# Mutating a minibinder against dihydroneopterin aldolase

The target is dihydroneopterin aldolase from Verrucomicrobiales, or possibly one domain of it.

Target sequence: MKADEIEIRRLEVETHIGVPDEERAVAQRLWVSVWMRPGQGFRGLQDKVENTVDYYGVSLGIVALAVARPRNLIETLATDVAEFLLSTYPLESVDVKVEKKILPNADFVAVKISRCGGRYSAR

Starting binder sequence: ESEERREKREKIRKRRQKFMRTAIEIHRELVKNGEMTKENQRKFLKGLAKFFEGFREQLEELDEEEEEEEEEEEEEFFKKR

Predicted complex (target, then binder):
């Protein structure tokens, strides 16, 4: 049985990113997708938002992380998003995907990471 | 890991969730009332990002404390007690 998850697909963010200084100086659009798996799934929610992950807040947090500082690598942004989610919400695991349009012969380049939280969530 | 360390991490996480609920309520009210100007949105997002950086520092300090506690436990274990 697959774990219950909440998906936000292709959330548009603006950020300063890229290894070359001139690329990083200009704001770029990226797309962030997340798959979040709560530790208790969707059991016992009692139809109350406080008992689940509020994806409105997730979206605000991701947008805030993207505008907060420049980064060289989209891997770094993906990692920061995963850390935000796992440190803020009671998630067993998350997947994060960041898409960037940078190659003339491809639709986009993307990184996707998987991270586990846990009851002992150290690293 | 230790029960005390798990409780500290959970306390930090619950505090972050509580902050996020408040931030969501504020954001929704500003939008609802037509008060989410471009400047207010910028201030809101910048403040939220700084708040997350503060929590990240708290988690880093907790990890450092865990390393110090493990070193102290090892030293105590090798000492006569």
């Amino acid at each position: 049985m697959k774990a219950d998850e909440i998906e936000i697909r292709r959330l548009e963010v603006e950020t300063h990113i890229g290894v070359p200084d001139e690329e990083r100086a200009v704001a770029q659009r990226l797309w962030v997708s997340v798959w979040m798996r709560p530790g208790q799934g969707f059991r016992g929610l009692q139809d109350k938002v406080e008992n689940t992950v509020d994806y409105y807040g997730v979206s605000l947090g991701i947008v805030a992380l993207a505008v907060a500082r420049p980064r060289n690598l989209i891997e770094t942004l993906a990692t920061d998003v995963a850390e935000f989610l796992l440190s803020t919400y009671p998630l067993e695991s998350v997947d994060v995907k960041v898409e960037k349009k940078i190659l003339p012969n491809a639709d986009f380049v993307a990184v996707k990471i998987s991270r586990c939280g846990g009851r002992y969530s150290a690293r | 890991e230790s029960e005390e360390r798990r409780e500290k991490r959970e306390k930090i996480r619950k505090r972050r969730q509580k902050f996020m609920r408040t931030a969501i309520e504020i954001h929704r009210e500003l939008v609802k009332n037509g008060e989410m100007t471009k400047e207010n949105q910028r201030k809101f997002l910048k403040g939220l990002a700084k708040f997350f950086e503060g929590f990240r520092e708290q988690l880093e300090e907790l990890d450092e404390e865990e390393e110090e506690e493990e070193e102290e436990e090892e030293e105590e274990f090798f000492k006569k007690r």

All structures and changes in binding described here come from computation, not from experiment.

## Mutant 1: D63Y

D63Y is expected to leave affinity about the same. Position 63, in the binder's second helix, has no lasting contact with the target as either aspartate or tyrosine. Binder Q17 picks up a contact with target Y89, but the starting sequence remains the working design.

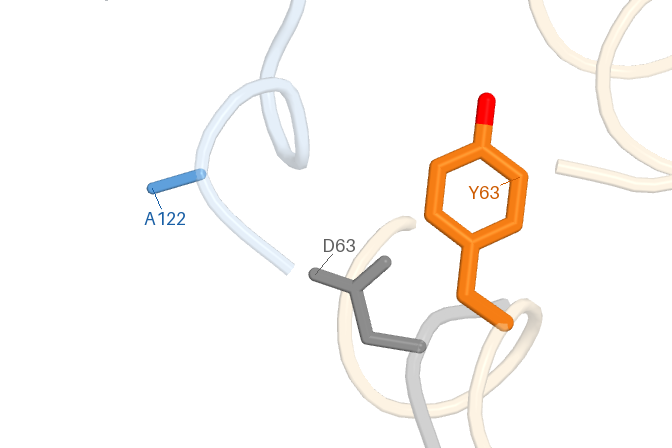
D63Y near target A122, with the old side chain in gray, the new one in orange and the target's residues in blue. The close-ups each come from a single predicted structure, whose polar contacts are dashed; a bond that most other predictions lack is treated as absent in the text.

## Mutant 2: L45F/L48Y

L45F/L48Y brings neither a predicted gain nor a loss, and is not kept. Both positions lie in helix 2. F45 retains the leucine's contacts with target V63 and A64 and adds L60 and V67, while Y48 adds target G61 to L60 and A64. Binder F52 loses G61, however. This nonpolar surface seems to accommodate larger rings without rewarding them.

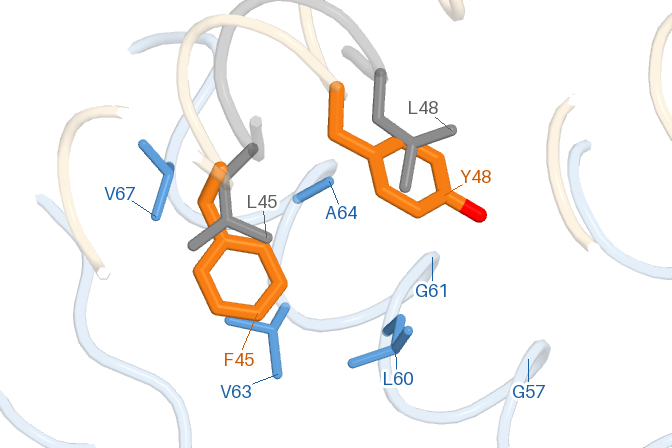
L45F/L48Y with target G57, L60, G61, V63, A64 and V67.

## Mutant 3: E1P

With E1P, predicted binding is essentially unchanged. Neither residue engages the target from this loop position at the binder's N-terminus, and the working design stays as it is.

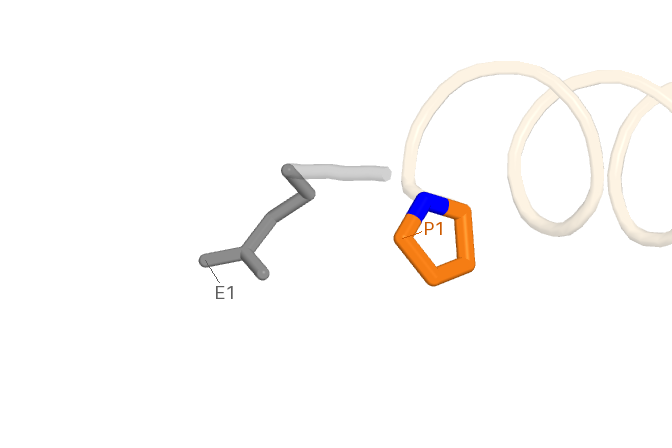
E1P, with the old binder laid onto the new pose and no target residue close enough to draw.

## Mutant 4: L48A

L48A is expected to reduce affinity sharply. L48 in helix 2 rests against target L60 and A64, whereas the alanine mutant cannot be placed reliably on the target. A methyl group probably leaves a gap that leucine, or the tyrosine of mutant 2, can fill. L48 stays.

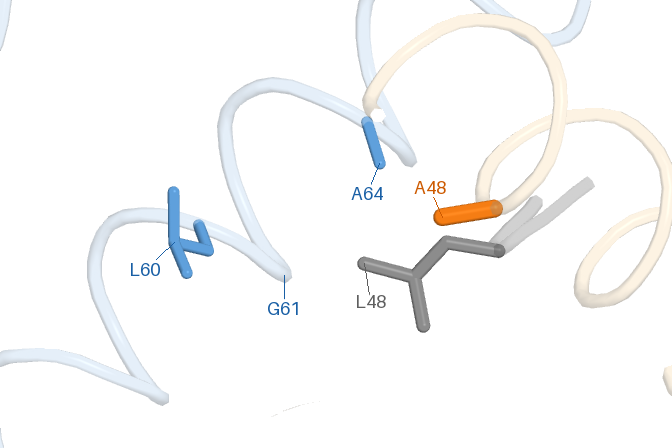
L48A with target L60, G61 and A64.

## Mutant 5: I24V

I24V is a far better predicted binder and becomes the working design. In helix 1, isoleucine touches target D54, Y56 and G57, while valine touches only Y56. Further along the binder, R13 and R16 gain hydrogen bonds to the backbone of target T88 and S87, respectively, and Q17 reaches target Y89. Binder R56 also no longer sits near the like charge of target R69. Removing one methylene group may let the helix settle more comfortably, outweighing the local contacts it gives up.

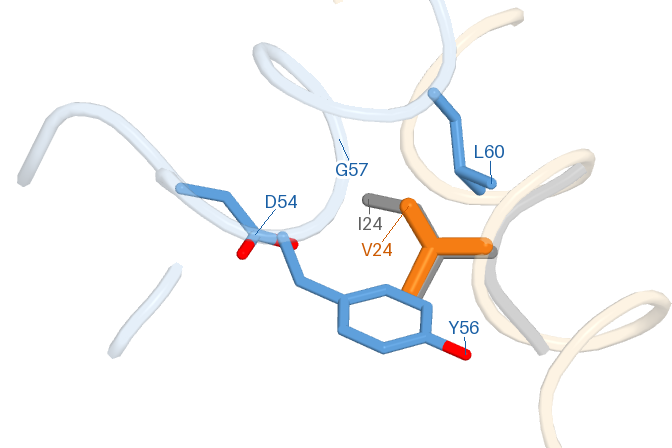
I24V with target D54, Y56, G57 and L60.

## Mutant 6: R16S/F44W/F52T

R16S/F44W/F52T gives a predicted loss and is dropped. In helix 1, S16 keeps a hydrogen bond to target T88 but loses the arginine's bonds to S87. In helix 2, W44 meets target L60 just as phenylalanine does. T52 retains target F84 but no longer reaches G61 or L65. The shorter side chains at 16 and 52 are both plausible causes, and this mutant cannot separate them.

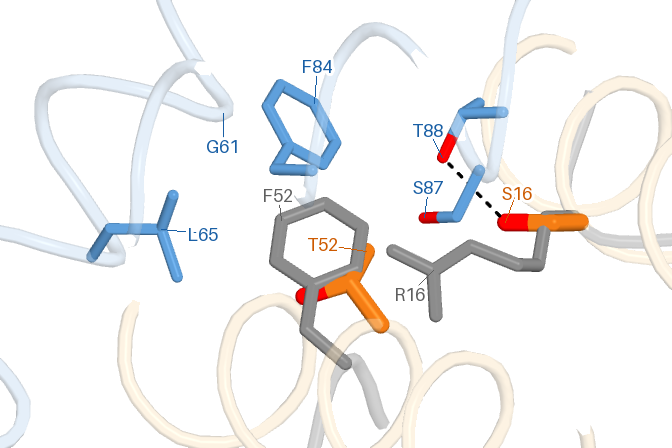
R16S and F52T with target G61, L65, F84, S87 and T88.

## Mutant 7: E10R/M20F

E10R/M20F is expected to enhance affinity, and both helix 1 mutations are carried forward. R10 touches target R123, where glutamate has no steady partner. F20 keeps the methionine's contacts with target G57 and F84 and extends to G61 and T88. Glycines leave room on a helix surface, which may suit a flat ring.

The binder also shifts. Its R13 and R16 form salt bridges with target E83, and Q17 hydrogen-bonds to the backbone of target T88 as R13 lets go of it. F20 is an attractive explanation, but neither mutation is tested alone.

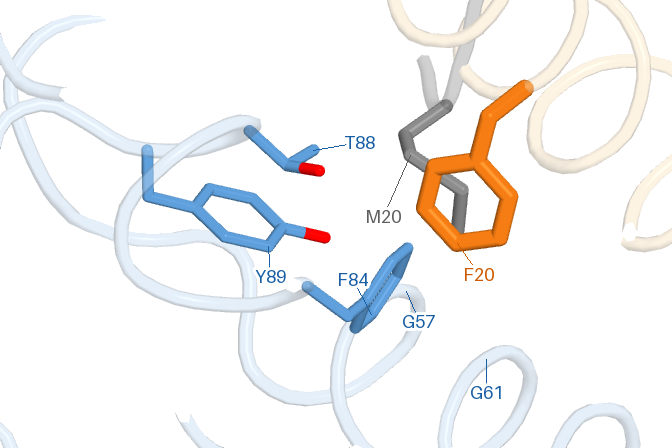
M20F with target G57, G61, F84, T88 and Y89.

## Mutant 8: F20L/R28I

F20L/R28I is a much poorer predicted binder, so the working design stands. Both mutations are in helix 1. L20 holds on to target G57 but loses G61, F84 and T88. I28 still lies against target Y56 but cannot replace the arginine's salt bridge to D54. The pose moves, and binder R13 and R16 lose their salt bridges to target E83. Reduced packing and lost charge pairing may both contribute.

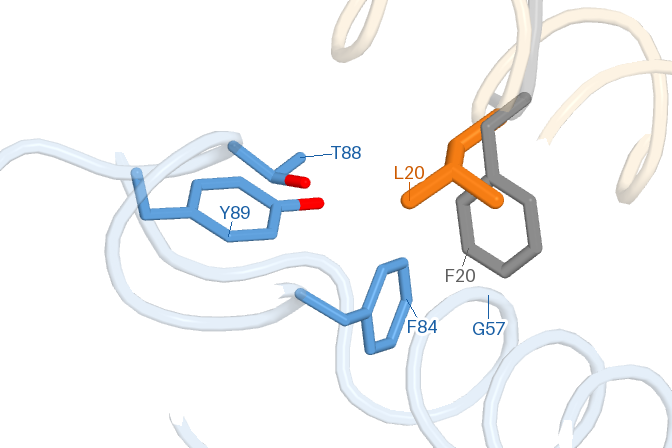
F20L with target G57, F84, T88 and Y89, the old binder laid onto the new pose.

## Mutant 9: R13I/Q17R/L45I

R13I/Q17R/L45I yields a predicted gain and becomes the working design. In helix 1, position 13 gives up its salt bridge to target E83 and its contact with Y120, and the isoleucine only grazes S87. R17 still lies against target T88, but its hydrogen bond goes to the backbone of S87, where glutamine uses that of T88. In helix 2, I45 keeps target V63 and trades A64 for V67, while binder L48 loses target L60.

The contacts do not clearly explain the gain, though they suggest that the salt bridge from position 13 is dispensable.

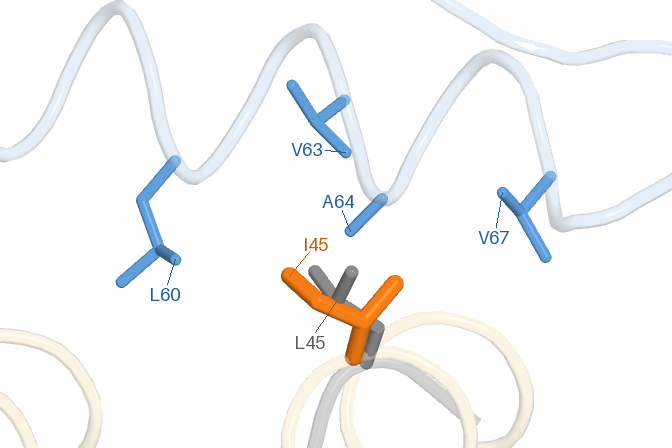
L45I with target L60, V63, A64 and V67.

## Mutant 10: E25K/F52L/F77N

E25K/F52L/F77N produces a large predicted loss, with no dependable binding mode, and is discarded. E25 in helix 1 sits near target D54, so a lysine might seem the better match in charge. In helix 2, F77 has no lasting target contact, but F52 covers target G61, A64, L65 and F84. Losing that ring is the likeliest cause, although the other mutations could play a part.

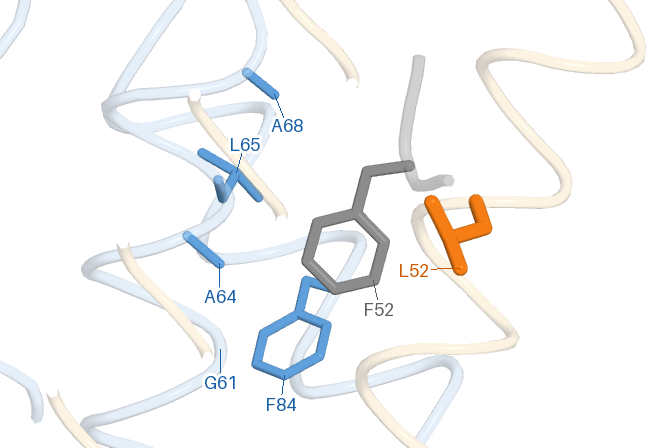
F52L with target G61, A64, L65, A68 and F84.

## Mutant 11: K14R/E60H

K14R/E60H makes little difference to predicted affinity and is not adopted. Neither position 14 in helix 1 nor position 60 in helix 2 holds a target contact, before or after. Binder R21 loses its hydrogen bond to the backbone of target T88, and binder H27 its packing against target Y56, at no evident cost.

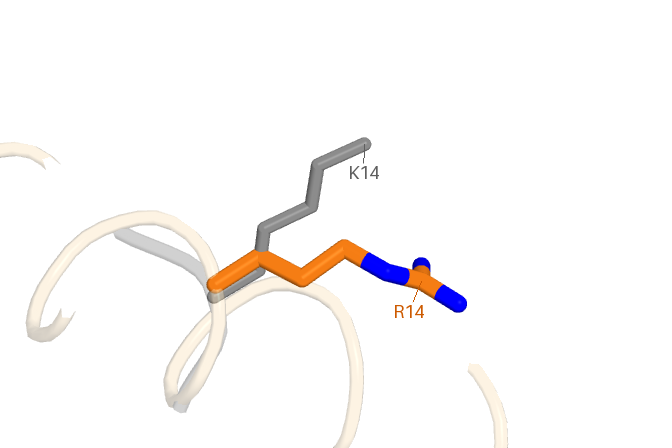
K14R, with no target residue close enough to draw.

## Mutant 12: R28L/F52I/R56F

Affinity is expected to fall steeply with R28L/F52I/R56F, and the working design is retained. The mutant has no trustworthy placement on the target. It removes the salt bridge between binder R28 and target D54, along with the F52 ring that spans the nonpolar patch around target L65 and F84. It also removes the like-charge pairing of binder R56 with target R69, but any relief there does not compensate.

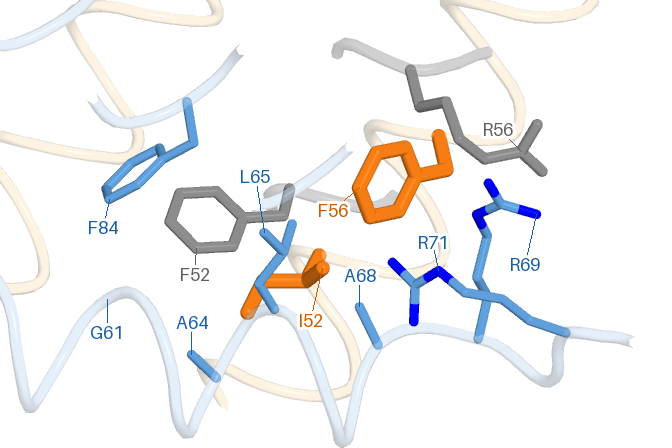
F52I and R56F laid onto the earlier design's pose, with target G61, A64, L65, A68, R69, R71 and F84.

## Mutant 13: D63L

D63L is about as good a predicted binder as the working design, which stays. Like tyrosine earlier, leucine finds no partner at this helix 2 position. Binder R21 loses its bond to target T88 and binder E53 parts from target A68 and R69, suggesting that these contacts matter little.

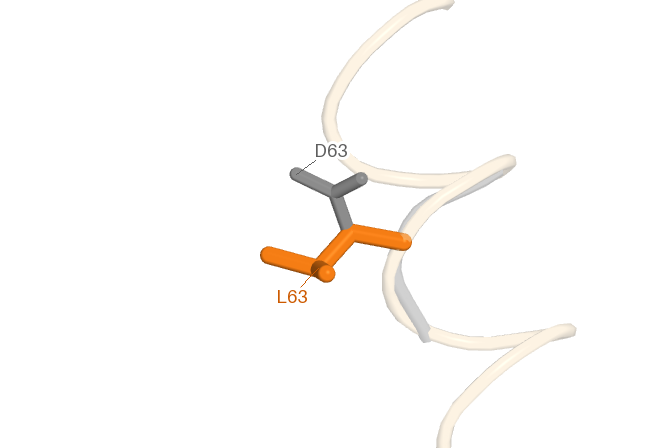
D63L, with no target residue near enough to be shown.

## Mutant 14: E53Y

No appreciable change in affinity is predicted for E53Y. Glutamate in helix 2 touches target A68 and R69, and tyrosine keeps only R69. Since the negative charge can go without penalty, it probably contributes little beside that arginine. E53 is retained.

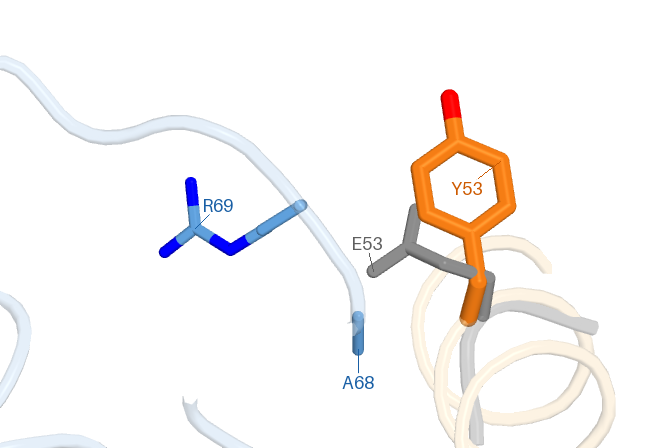
E53Y with target A68 and R69.

## Mutant 15: R17L

R17L is a far poorer predicted binder and is rejected. R17 in helix 1 lies against target T88 and hydrogen-bonds to the backbone of S87; with leucine, the modelled complex becomes unreliable. Glutamine and arginine can both donate a hydrogen bond to the backbone at this end of the target helix. Leucine cannot, which probably explains the loss.

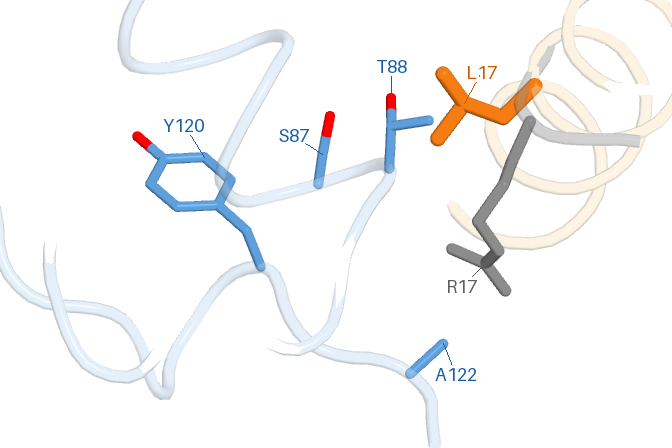
R17L laid onto the earlier design's pose, with target S87, T88, Y120 and A122.

## Mutant 16: H27M

H27M is expected to reduce affinity greatly, leaving no well-defined pose. H27 in helix 1 hydrogen-bonds to target Y56 and sits against both Y56 and L60. Methionine offers nonpolar surface but lacks the ring and its polar nitrogens, so the shape, the hydrogen bond or both appear to matter. H27 stays.

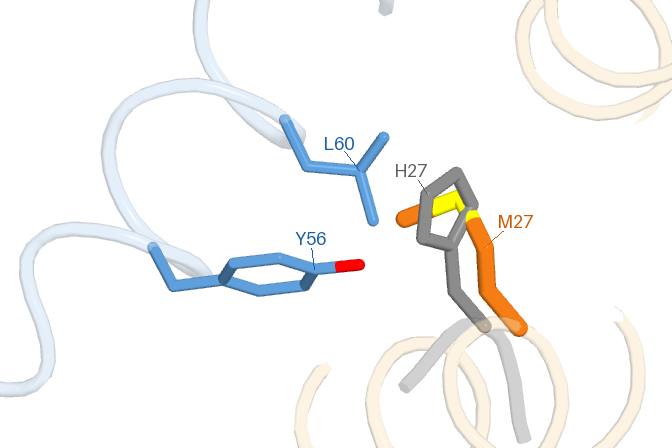
H27M laid onto the earlier design's pose, with target Y56 and L60.

## Mutant 17: Q41V/F52V

Q41V/F52V causes a large predicted loss and is set aside, its position on the target uncertain. Both mutations are in helix 2. Q41 only brushes target L60, whereas F52 spreads over target G61, A64, L65 and F84. Suspicion again falls on shrinking F52, especially as valine also favors helices less than phenylalanine does, but neither mutation is isolated.

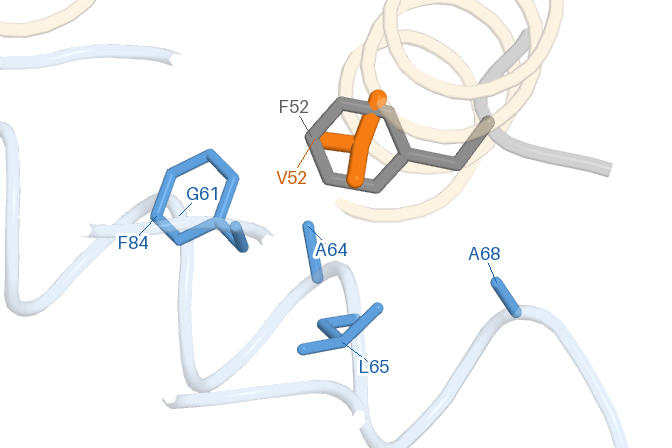
F52V with target G61, A64, L65, A68 and F84.

## Mutant 18: I13Y

I13Y leaves predicted affinity about level. Where isoleucine in helix 1 scarcely reaches target S87, tyrosine rests against it and hydrogen-bonds to E83. Binder R17 also gains packing against target S87, while R21 loses its bond to the backbone of target T88. The new contacts bring no net benefit, and I13 is kept.

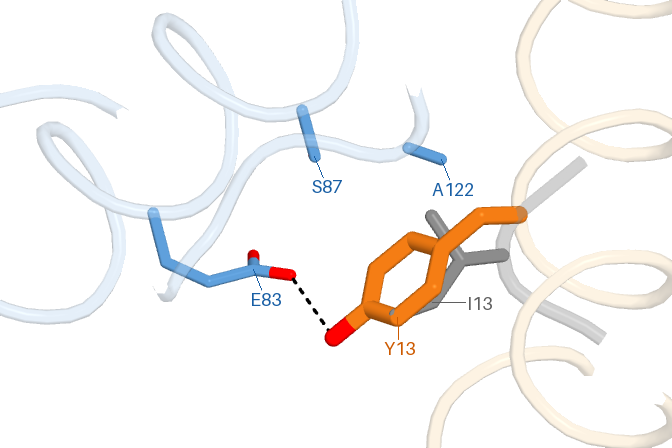
I13Y with target E83, S87 and A122.

## Mutant 19: D63L/F78I

D63L/F78I is expected to bind much as the working design does, and is not carried forward. Both helix 2 positions lack steady target contacts with either side chain. Binder E53 loses its contact with target A68, again with no apparent consequence.

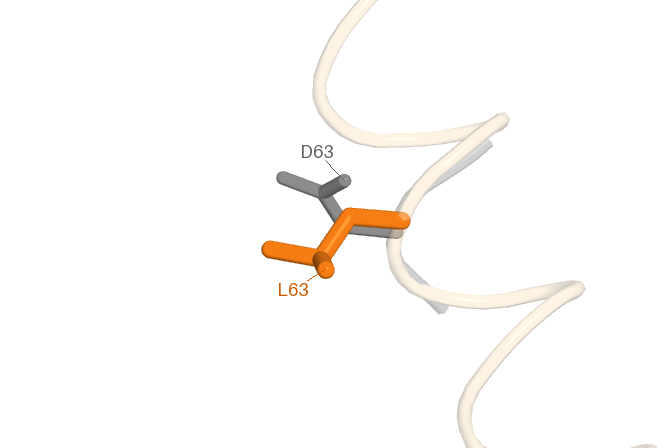
D63L, with no target residue within drawing distance.

## The resulting design

The best design overall is mutant 9, which carries E10R/R13I/Q17R/M20F/I24V/L45I. It is a far better predicted binder than the starting sequence, and its interface is modelled with confidence.

Final binder sequence: ESEERREKRRKIIKRRRKFFRTAVEIHRELVKNGEMTKENQRKFIKGLAKFFEGFREQLEELDEEEEEEEEEEEEEFFKKR

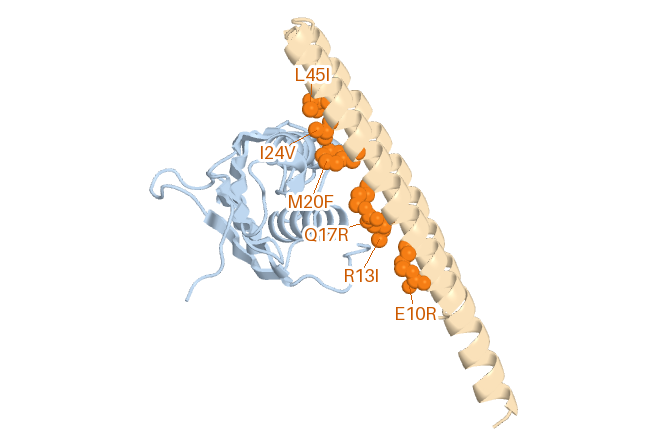
The final complex, with the target in pale blue, the binder in pale orange and the side chains that differ from the start as orange spheres.

## What this target wants from a binder

The predictions favor substantial nonpolar side chains over the target's helical face, where G57, G61 and A64 leave room beside L65 and F84. Phenylalanine fills this space from binder positions 20 and 52. Every mutant replacing either ring with something smaller is a poorer predicted binder, although each carries other mutations too. Position 48 needs bulk against target A64, with leucine sufficient and alanine not, while isoleucine at 45 covers target V63 and V67. Larger is not always better: beside target Y56 and G57, position 24 strongly prefers valine to isoleucine.

Around this core, the predictions favor a hydrogen-bond donor at binder position 17 for the backbone of target S87 or T88, and histidine at 27 for target Y56. Purely nonpolar replacements at these two positions are best avoided. Binder R16, paired with target E83 and S87, and binder R28, paired with target D54, also look worth keeping, though the evidence comes only from combined mutations.

The substitutions tried at binder positions 1, 14, 60, 63 and 78, which make no steady target contact, offer no predicted gain, and neither does tyrosine at the peripheral positions 13 and 53. The like charges of binder E25 and R56 near target D54 and R69 are tolerated, and removing them at the expense of F52 is not favored.